The target is a WG repeat-containing protein from Bacteroidales.

Target sequence: MLFAVEKNGLYGYTNIKGDTVIACIYPLVYTDTISQIGFVADNEGKIRCIDHCGKFLFYVYPYDNGPDYPSDGLFRIMDENGLIGYADTLGHVVITPRFKFGFPSKDGVAKVTNEGVLRIDSTSFDPHECWVSERWYTIRTKP

Starting binder sequence: SERMRRFIEELFERYGNFRGVYKILKELLASKEGGITEEEFLELLKLAREEVLKRWKRRRRRQ

The predicted pose of the binder on its target:
């Protein structure tokens, strides 16, 4: 069990004895206590998933100003190129990043695509991004 | 301060996420003219962290 601590405006993690296990190098941590995995923002502001040793596992899809919420016990992850995959809440990759766009898993499936464009919907006071593709398909996310 | 908090709120309205806001704060810290001090940067970063965590608790599905 690791606990978030701050030093000079940056965050890291200590064990229950107070020993620093993960150096204070993160401008933002989303996870207050780490048992298996935690979510942090790196120096570029990208969301990283790290394990209890501070090892980088993968990037996390950003949803609504933070790490993606689990749906169906899975959350969306990304590689360095922004391709989308899925991991479980223990940090195991279930589907390696490979899709250009992908929706949260629901009822054992996810709607994904290998192509398309990002479009900005600016018709409201809260502009948001929409994925547009002519080739959506469904994959299984559960056995 | 209240002025700094309001500034952070405006940055989030403009840039939409922590990544964009953090980039702006780093640019302001590095600016030779009209930038911010290291002390101001740390306070603004603290406020940005508070704001993003508050916004993260408010959920919307937009995919």
């Amino acid at each position: 069990m690791l606990f978030a601590v701050e030093k000079n405006g940056l965050y890291g993690y200590t064990n229950i004895k107070g020993d620093t296990v993960i150096a204070c190098i993160y401008p933002l941590v989303y996870t207050d206590t780490i048992s298996q995995i935690g979510f942090v923002a790196d120096n570029e502001g990208k969301i990283r998933c790290i394990d209890h040793c501070g090892k980088f596992l993968f990037y996390v899809y950003p949803y609504d100003n933070g790490p993606d919420y689990p749906s169906d016990g899975l959350f969306r992850i990304m590689d360095e190129n922004g391709l989308i995959g899925y991991a479980d809440t223990l940090g195991h990759v279930v589907i390696t990043p490979r899709f250009k766009f992908g929706f949260p898993s629901k009822d054992g499936v996810a709607k994904v695509t290998n192509e398309g464009v990002l479009r900005i919907d600016s018709t409201s006071f809260d502009p948001h991004e929409c994925w547009v593709s002519e080739r959506w398909y469904t994959i299984r996310t559960k056995p | 301060s209240e002025r700094m908090r309001r500034f952070i709120e405006e940055l989030f309205e403009r840039y939409g996420n922590f990544r964009g806001v953090y980039k702006i704060l780093k640019e302001l810290l590095a600016s030779k003219e009209g930038g911010i001090t290291e002390e101001e940067f740390l306070e603004l970063l603290k406020l940005a962290r508070e704001e993003v965590l508050k916004r993260w608790k408010r959920r919307r599905r937009r995919q």

All structures and binding effects described here come from computational prediction, not laboratory measurement.

## Mutant 1

Is the binder mutant N17D+R19L+R60E affinity-enhancing, affinity-reducing or affinity-neutral?

Affinity-reducing, by prediction. In helix 2, L19 trades arginine's contact with target K46 for E44, keeping G45. In helix 3, E60 shifts its backbone hydrogen bond from target Y63 to Y69, while loop residue D17 still only grazes target N65. No single mutation can be blamed, and the starting design remains the incumbent.

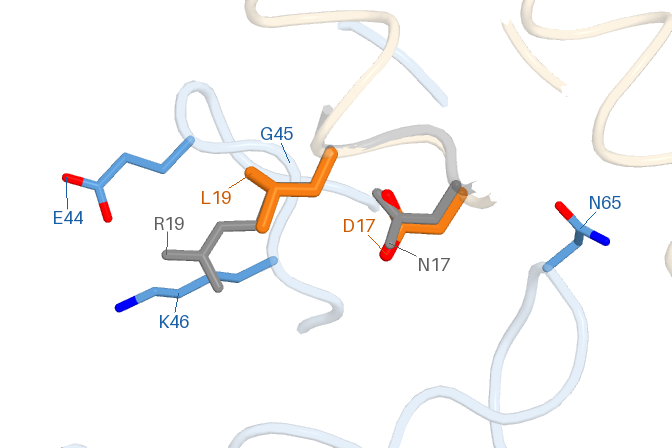
R19L and N17D with target E44, G45, K46 and N65, showing old side chains in gray, new ones in orange and target residues in blue. These views use one predicted model apiece and draw its polar contacts as dashes; the text counts only contacts that most of the models share.

## Mutant 2

Could you tell me whether R49Q+W56F improves affinity?

Yes, predicted affinity improves. In helix 3, Q49 replaces arginine's hydrogen bond to target Y11 with bonds to the backbone of G9 and P27, which its shorter amide may suit. F56 keeps tryptophan's packing against target Y30, G66 and P67, but loses N65, Y69 and the hydrogen bond to P67. Binder R59 gains a bond to the target D64 backbone. Both mutations enter the incumbent.

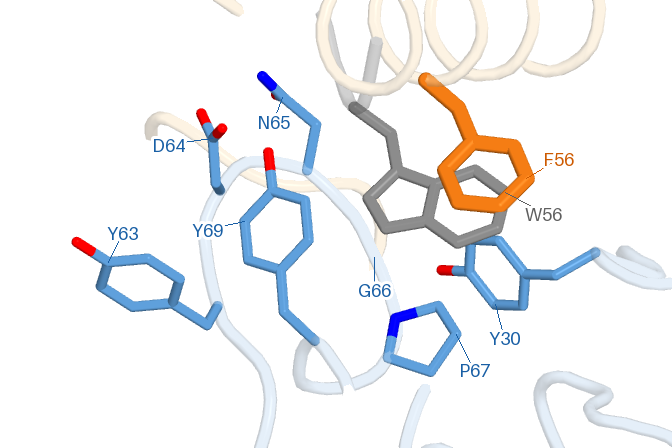
W56F with target Y30, Y63 through P67, and Y69.

## Mutant 3

How does R19L+I24V change affinity?

It probably lowers it sharply. L19 again exchanges target K46 for E44, and binder position 24 has no lasting target contact either way. Removing arginine's positive charge from beside K46 ought to help, so the contacts leave this loss unexplained.

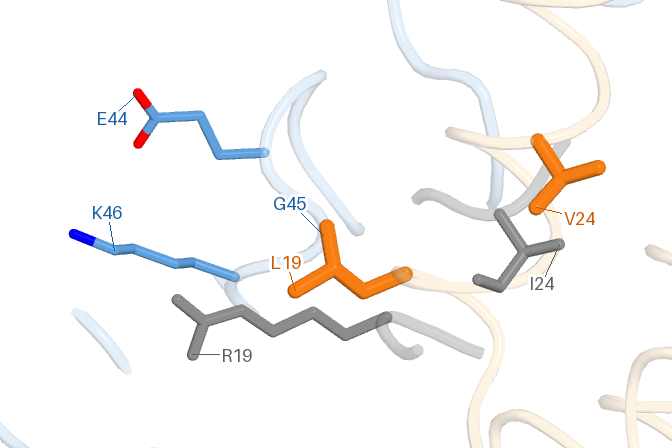
R19L and I24V with target E44, G45 and K46.

## Mutant 4

What does R19L+K23R do to target engagement?

Engagement is probably much weaker. L19 retains only target G45, and binder position 23, also in helix 2, has no stable contact as lysine or arginine. Leucine may find too little nonpolar surface in this pose.

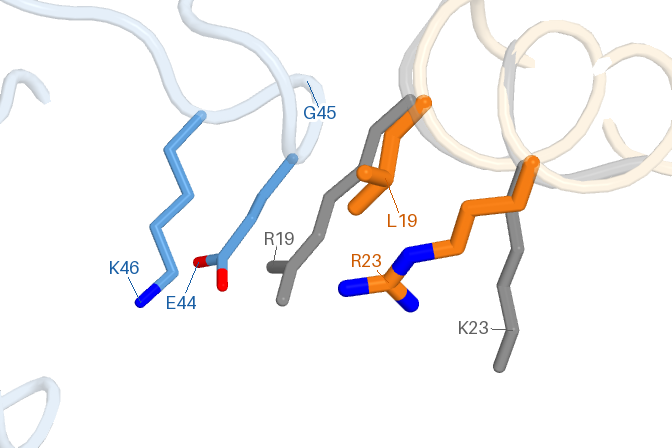
R19L and K23R with target E44, G45 and K46.

## Mutant 5

I need a binder at least as good as the incumbent. Does R19L+K23R+L53K clear that bar?

No, it is predicted to fall far short. The incumbent's R19 lies against target G45 and K46, and its L53 against target L28. The mutant cannot be placed reliably, and the same combination without L53K already fares badly, so the lysine's role is unclear.

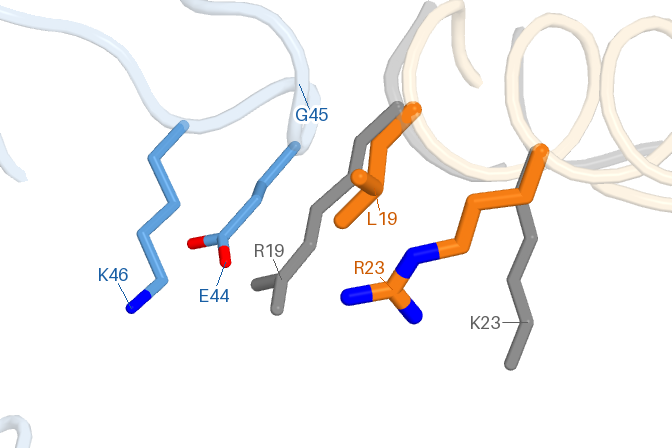
R19L and K23R with target E44, G45 and K46.

## Mutant 6

Does R19L+K23R+L28M weaken binding?

Yes, greatly, in the prediction. L19 meets target E44 and G45 but loses K46. Binder positions 23 and 28 make no persistent target contact before or after, and adding methionine does not rescue R19L+K23R.

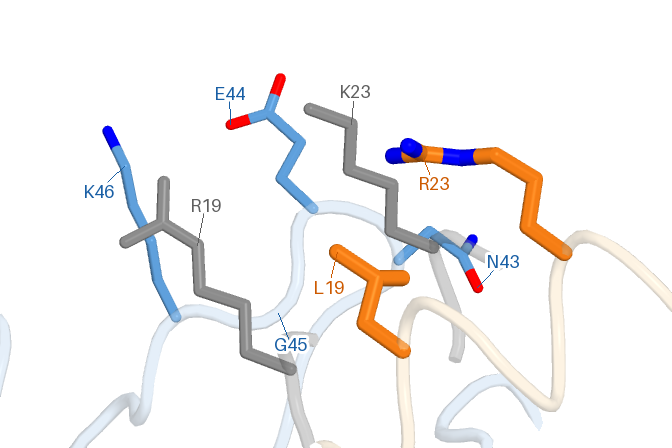
R19L and K23R with target N43, E44, G45 and K46.

## Mutant 7

How would you categorise the effect of Y22S+L45I+F56H on affinity?

Strongly affinity-reducing, by prediction, with no dependable binding pose. In the incumbent, Y22 rests on target P27 and hydrogen-bonds to N43, L45 touches target G9, and F56 covers target Y30, G66 and P67. Small serine and polar histidine may be poor substitutes for those rings, though neither is tested alone.

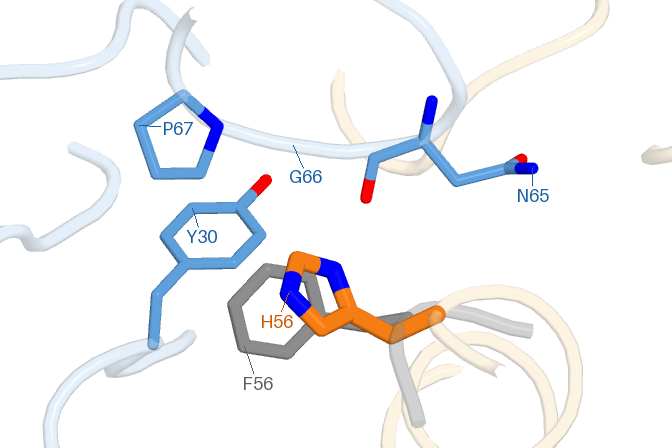
F56H laid onto the incumbent's pose, with target Y30, N65, G66 and P67.

## Mutant 8

Would you kindly tell me whether L45I+V52G improves affinity?

No, predicted affinity drops steeply. In helix 3, I45 loses leucine's contact with target G9, and G52, lacking a side chain, leaves target L28 and merely brushes N65. Binder Y22 and R59 also lose hydrogen bonds, to target N43 and D64 respectively. New contacts from binder R60 and R61 apparently fail to compensate.

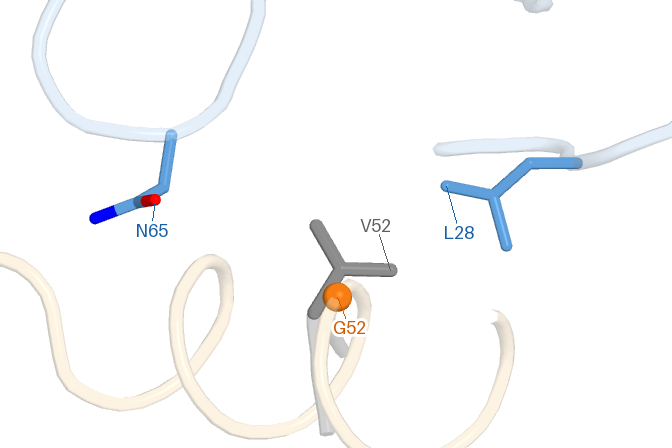
V52G with target L28 and N65.

## Mutant 9

Which way does R19V+L45F move affinity?

Probably far downward. Short, branched valine replaces the arginine beside target G45 and K46, and bulky phenylalanine replaces the leucine on target G9. Either might fit poorly, but the modelled pose is too uncertain to say.

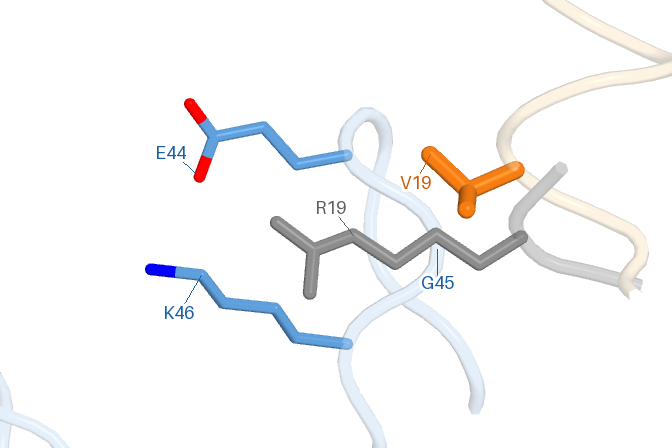
R19V with target E44, G45 and K46.

## Mutant 10

Can you predict the consequence of N17D+K23R+R60E for target engagement?

Probably stronger engagement. None of these positions contacts the target consistently before or after, and binder R59 even loses its hydrogen bond to the target D64 backbone. The contacts do not explain the gain, though lowering the binder's positive charge might contribute. All three mutations join the incumbent.

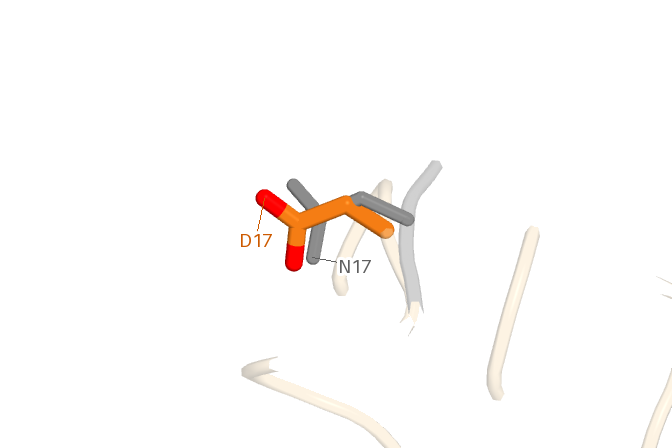
N17D, with no target residue near enough to be drawn.

## Mutant 11

Is R19L+L53K at least as good as the incumbent?

No, its predicted binding is far poorer. K53 keeps leucine's contact with target L28, adds Y11 and hydrogen-bonds to the V29 backbone. However, L19 retains only target G45, and binder L45 leaves target G9. Extra contacts at one position evidently need not improve the whole.

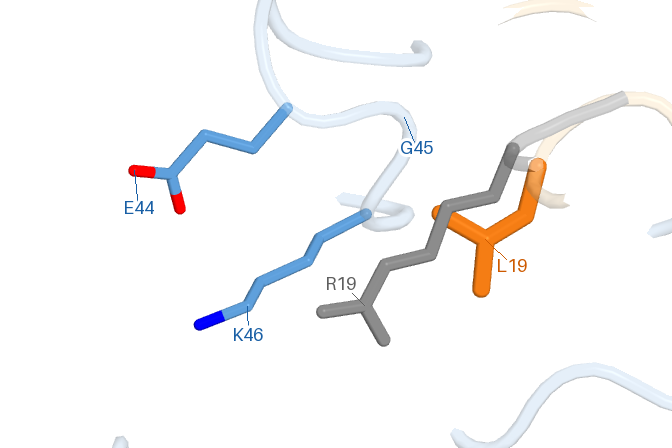
R19L with target E44, G45 and K46.

## Mutant 12

Does F18H+Q49I+K57S weaken binding?

Yes, predicted binding weakens greatly, and no credible pose emerges. Histidine brings polarity to where F18, in helix 2, meets nonpolar target P27, L28 and A41. Isoleucine cannot reproduce the side-chain hydrogen bonds from Q49 to target G9 and P27. These seem likelier causes than the loss of K57, which has no regular contact in this incumbent.

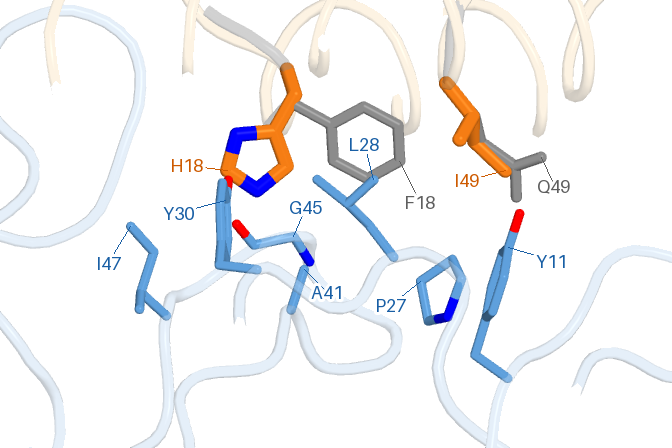
Q49I and F18H laid onto the incumbent's pose, with target Y11, P27, L28, Y30, A41, G45 and I47.

## Mutant 13

Is L45S+R59Y+Q63M affinity-enhancing, affinity-reducing or affinity-neutral?

Strongly affinity-reducing, as modelled. R59, late in helix 3, hydrogen-bonds to the backbone of target Y63 and P67; tyrosine instead bonds to D68 and Y69 and reaches F39. Terminal M63 moves from target Y69 to F39, and S45 leaves target G9. The binder shifts, breaking its L53 contact with target L28 and its R62 salt bridge to target D64, which may outweigh the new packing.

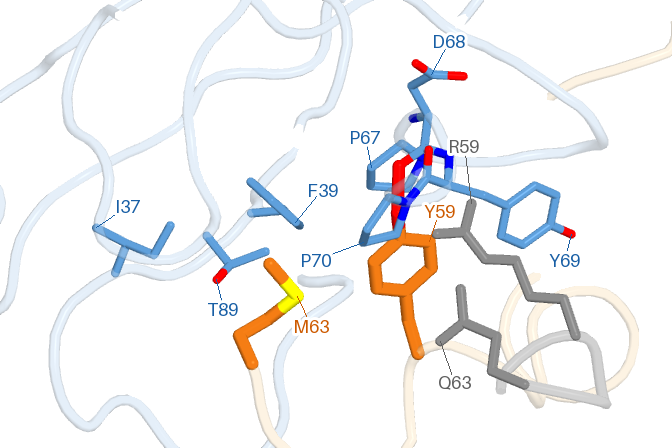
R59Y and Q63M, with the old binder laid onto the new pose, near target I37, F39, P67 through P70, and T89.

## Mutant 14

Could you tell me whether L53F+R59L improves affinity?

No, computed affinity falls heavily. F53, although larger, loses leucine's contact with target L28. L59 touches only target D64, and its side chain cannot donate arginine's hydrogen bonds, plausibly a poor match for this loop's backbone. The salt bridge from binder R62 to target D64 also disappears.

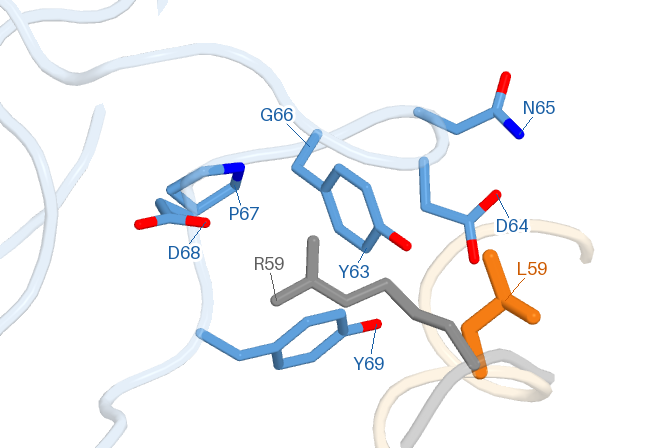
R59L with the target loop from Y63 through Y69.

## Mutant 15

How does R19I+Y22I+R55T change affinity?

It probably lowers it a great deal. I19 leaves target G45 and K46, I22 loses tyrosine's hydrogen bond to target N43 and only skims P27, and T55 leaves target N65. The binder moves, and its R62 salt bridge to target D64 breaks. These shorter, branched side chains may lack the necessary reach.

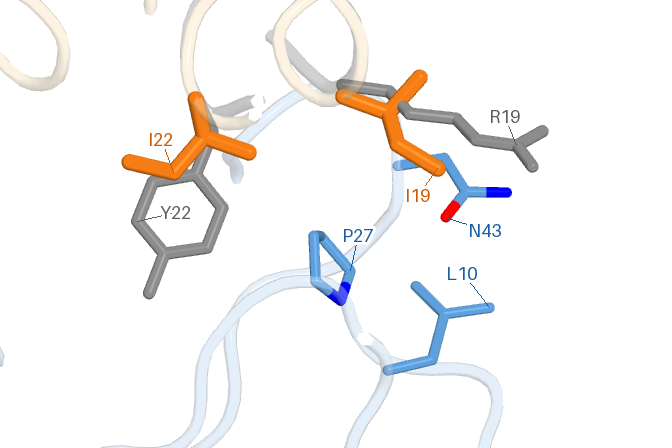
R19I and Y22I, with the old binder laid onto the new pose, near target L10, P27 and N43.

## Mutant 16

What follows for target engagement from L42S+Q49F+R59P?

Probably much weaker engagement, with no trustworthy pose. Binder L42 only grazes target N8, so the other mutations are likelier causes. Phenylalanine lacks the amide that bonds to target G9 and P27, while proline removes arginine's grip on the target Y63 and P67 backbone and may distort helix 3.

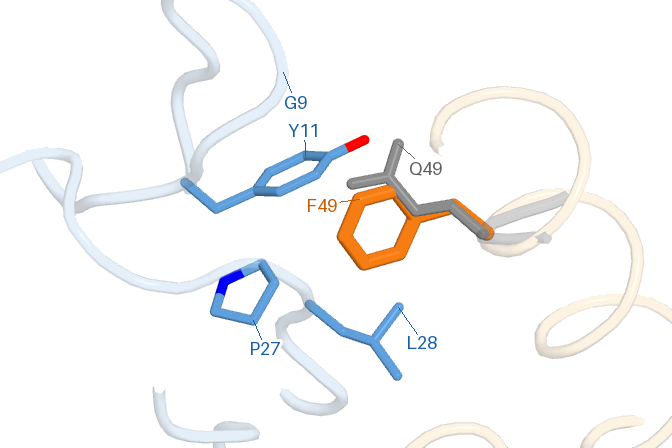
Q49F laid onto the incumbent's pose, with target G9, Y11, P27 and L28.

## Mutant 17

I need to match or beat the incumbent. Does M4A+R19L+V52G manage it?

Yes, it is predicted to surpass it. L19 leaves target K46 and now reaches nonpolar I47 and P62 alongside G45. Binder R23 gains a hydrogen bond to the target G45 backbone, and binder D17 meets target N65. G52 gives up target L28, while position 4, in helix 1, makes no stable target contact.

R19L and V52G have each appeared in losing mutants. Perhaps removing valine lets helix 2 settle so that leucine finds a hydrophobic patch, but M4A may also contribute. All three are carried forward.

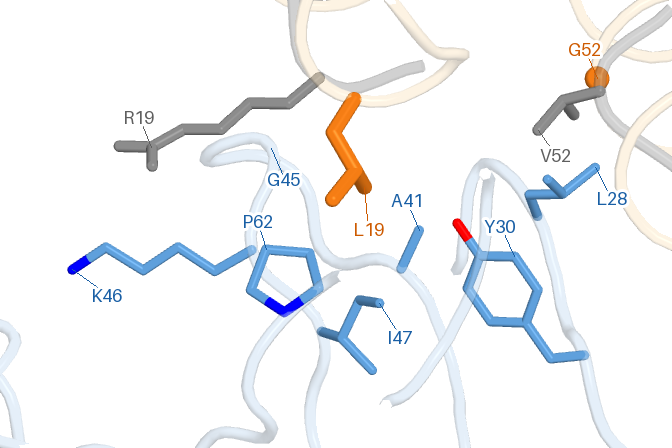
R19L and V52G with target L28, Y30, A41, G45, K46, I47 and P62.

## Mutant 18

Does L28M+L53K weaken binding?

No, predicted binding is about the same. Binder position 28 still makes no lasting target contact. K53 keeps target L28 and adds a hydrogen bond to Y11; its long aliphatic stem may stand in for leucine in this background. The incumbent stays.

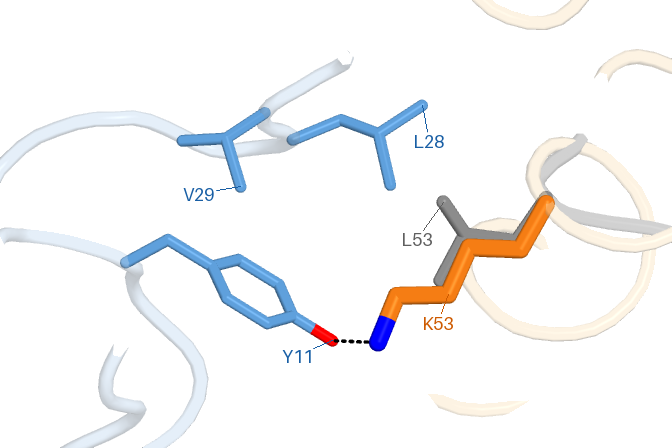
L53K with target Y11, L28 and V29.

## Mutant 19

How would you categorise the effect of L28M+L42Q+K57R on affinity?

Roughly affinity-neutral, by prediction. Binder positions 28 and 42 have no sustained target contact before or after. The incumbent's K57 forms a salt bridge with target D32, which R57 only brushes, suggesting that the bridge is dispensable. The incumbent is retained.

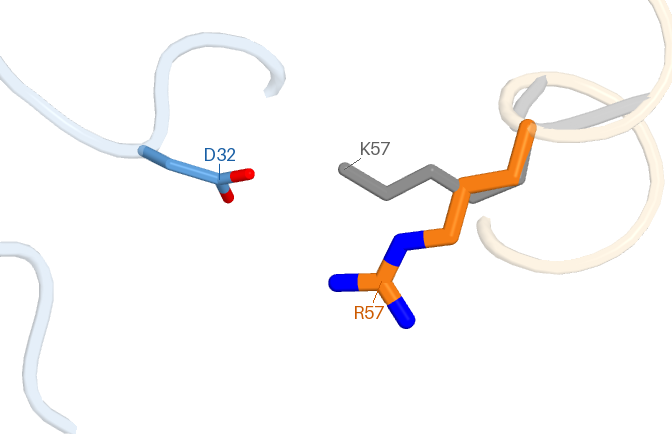
K57R with target D32.

## What the target favors

The best design is mutant 17, carrying M4A+N17D+R19L+K23R+R49Q+V52G+W56F+R60E. It is predicted to bind far better than the start, with a confidently modelled interface.

Final binder sequence: SERARRFIEELFERYGDFLGVYRILKELLASKEGGITEEEFLELLKLAQEEGLKRFKRRERRQ

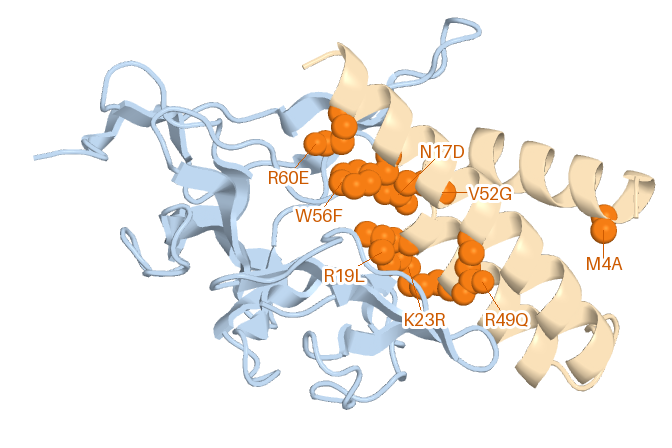
The final complex, with the target pale blue, the binder pale orange and side chains that differ from the start as orange spheres.

In binder helix 2, the predictions favor F18 against target P27, L28 and A41, and Y22 for both packing on target P27 and hydrogen bonding to N43. Long, basic R23 and K26 reach the backbone of target G45 and N43 respectively. Leucine at 19 is favored only in the background containing G52 and A4, where it reaches target I47 and P62.

In helix 3, they favor the Q49 amide for the backbone of target G9 and P27, leucine or lysine at 53 against target L28, and the F56 ring over target Y30, G66 and P67. R55 rests on target N65, R59 hydrogen-bonds to the backbone of target Y63 and P67, and R62 pairs with target D64.

The predictions disfavor combinations that put histidine at binder 18 or 56, remove Y22 or R59, make position 49 hydrophobic, or replace L45. Because every mutant changes several residues, these preferences remain inferences about combinations.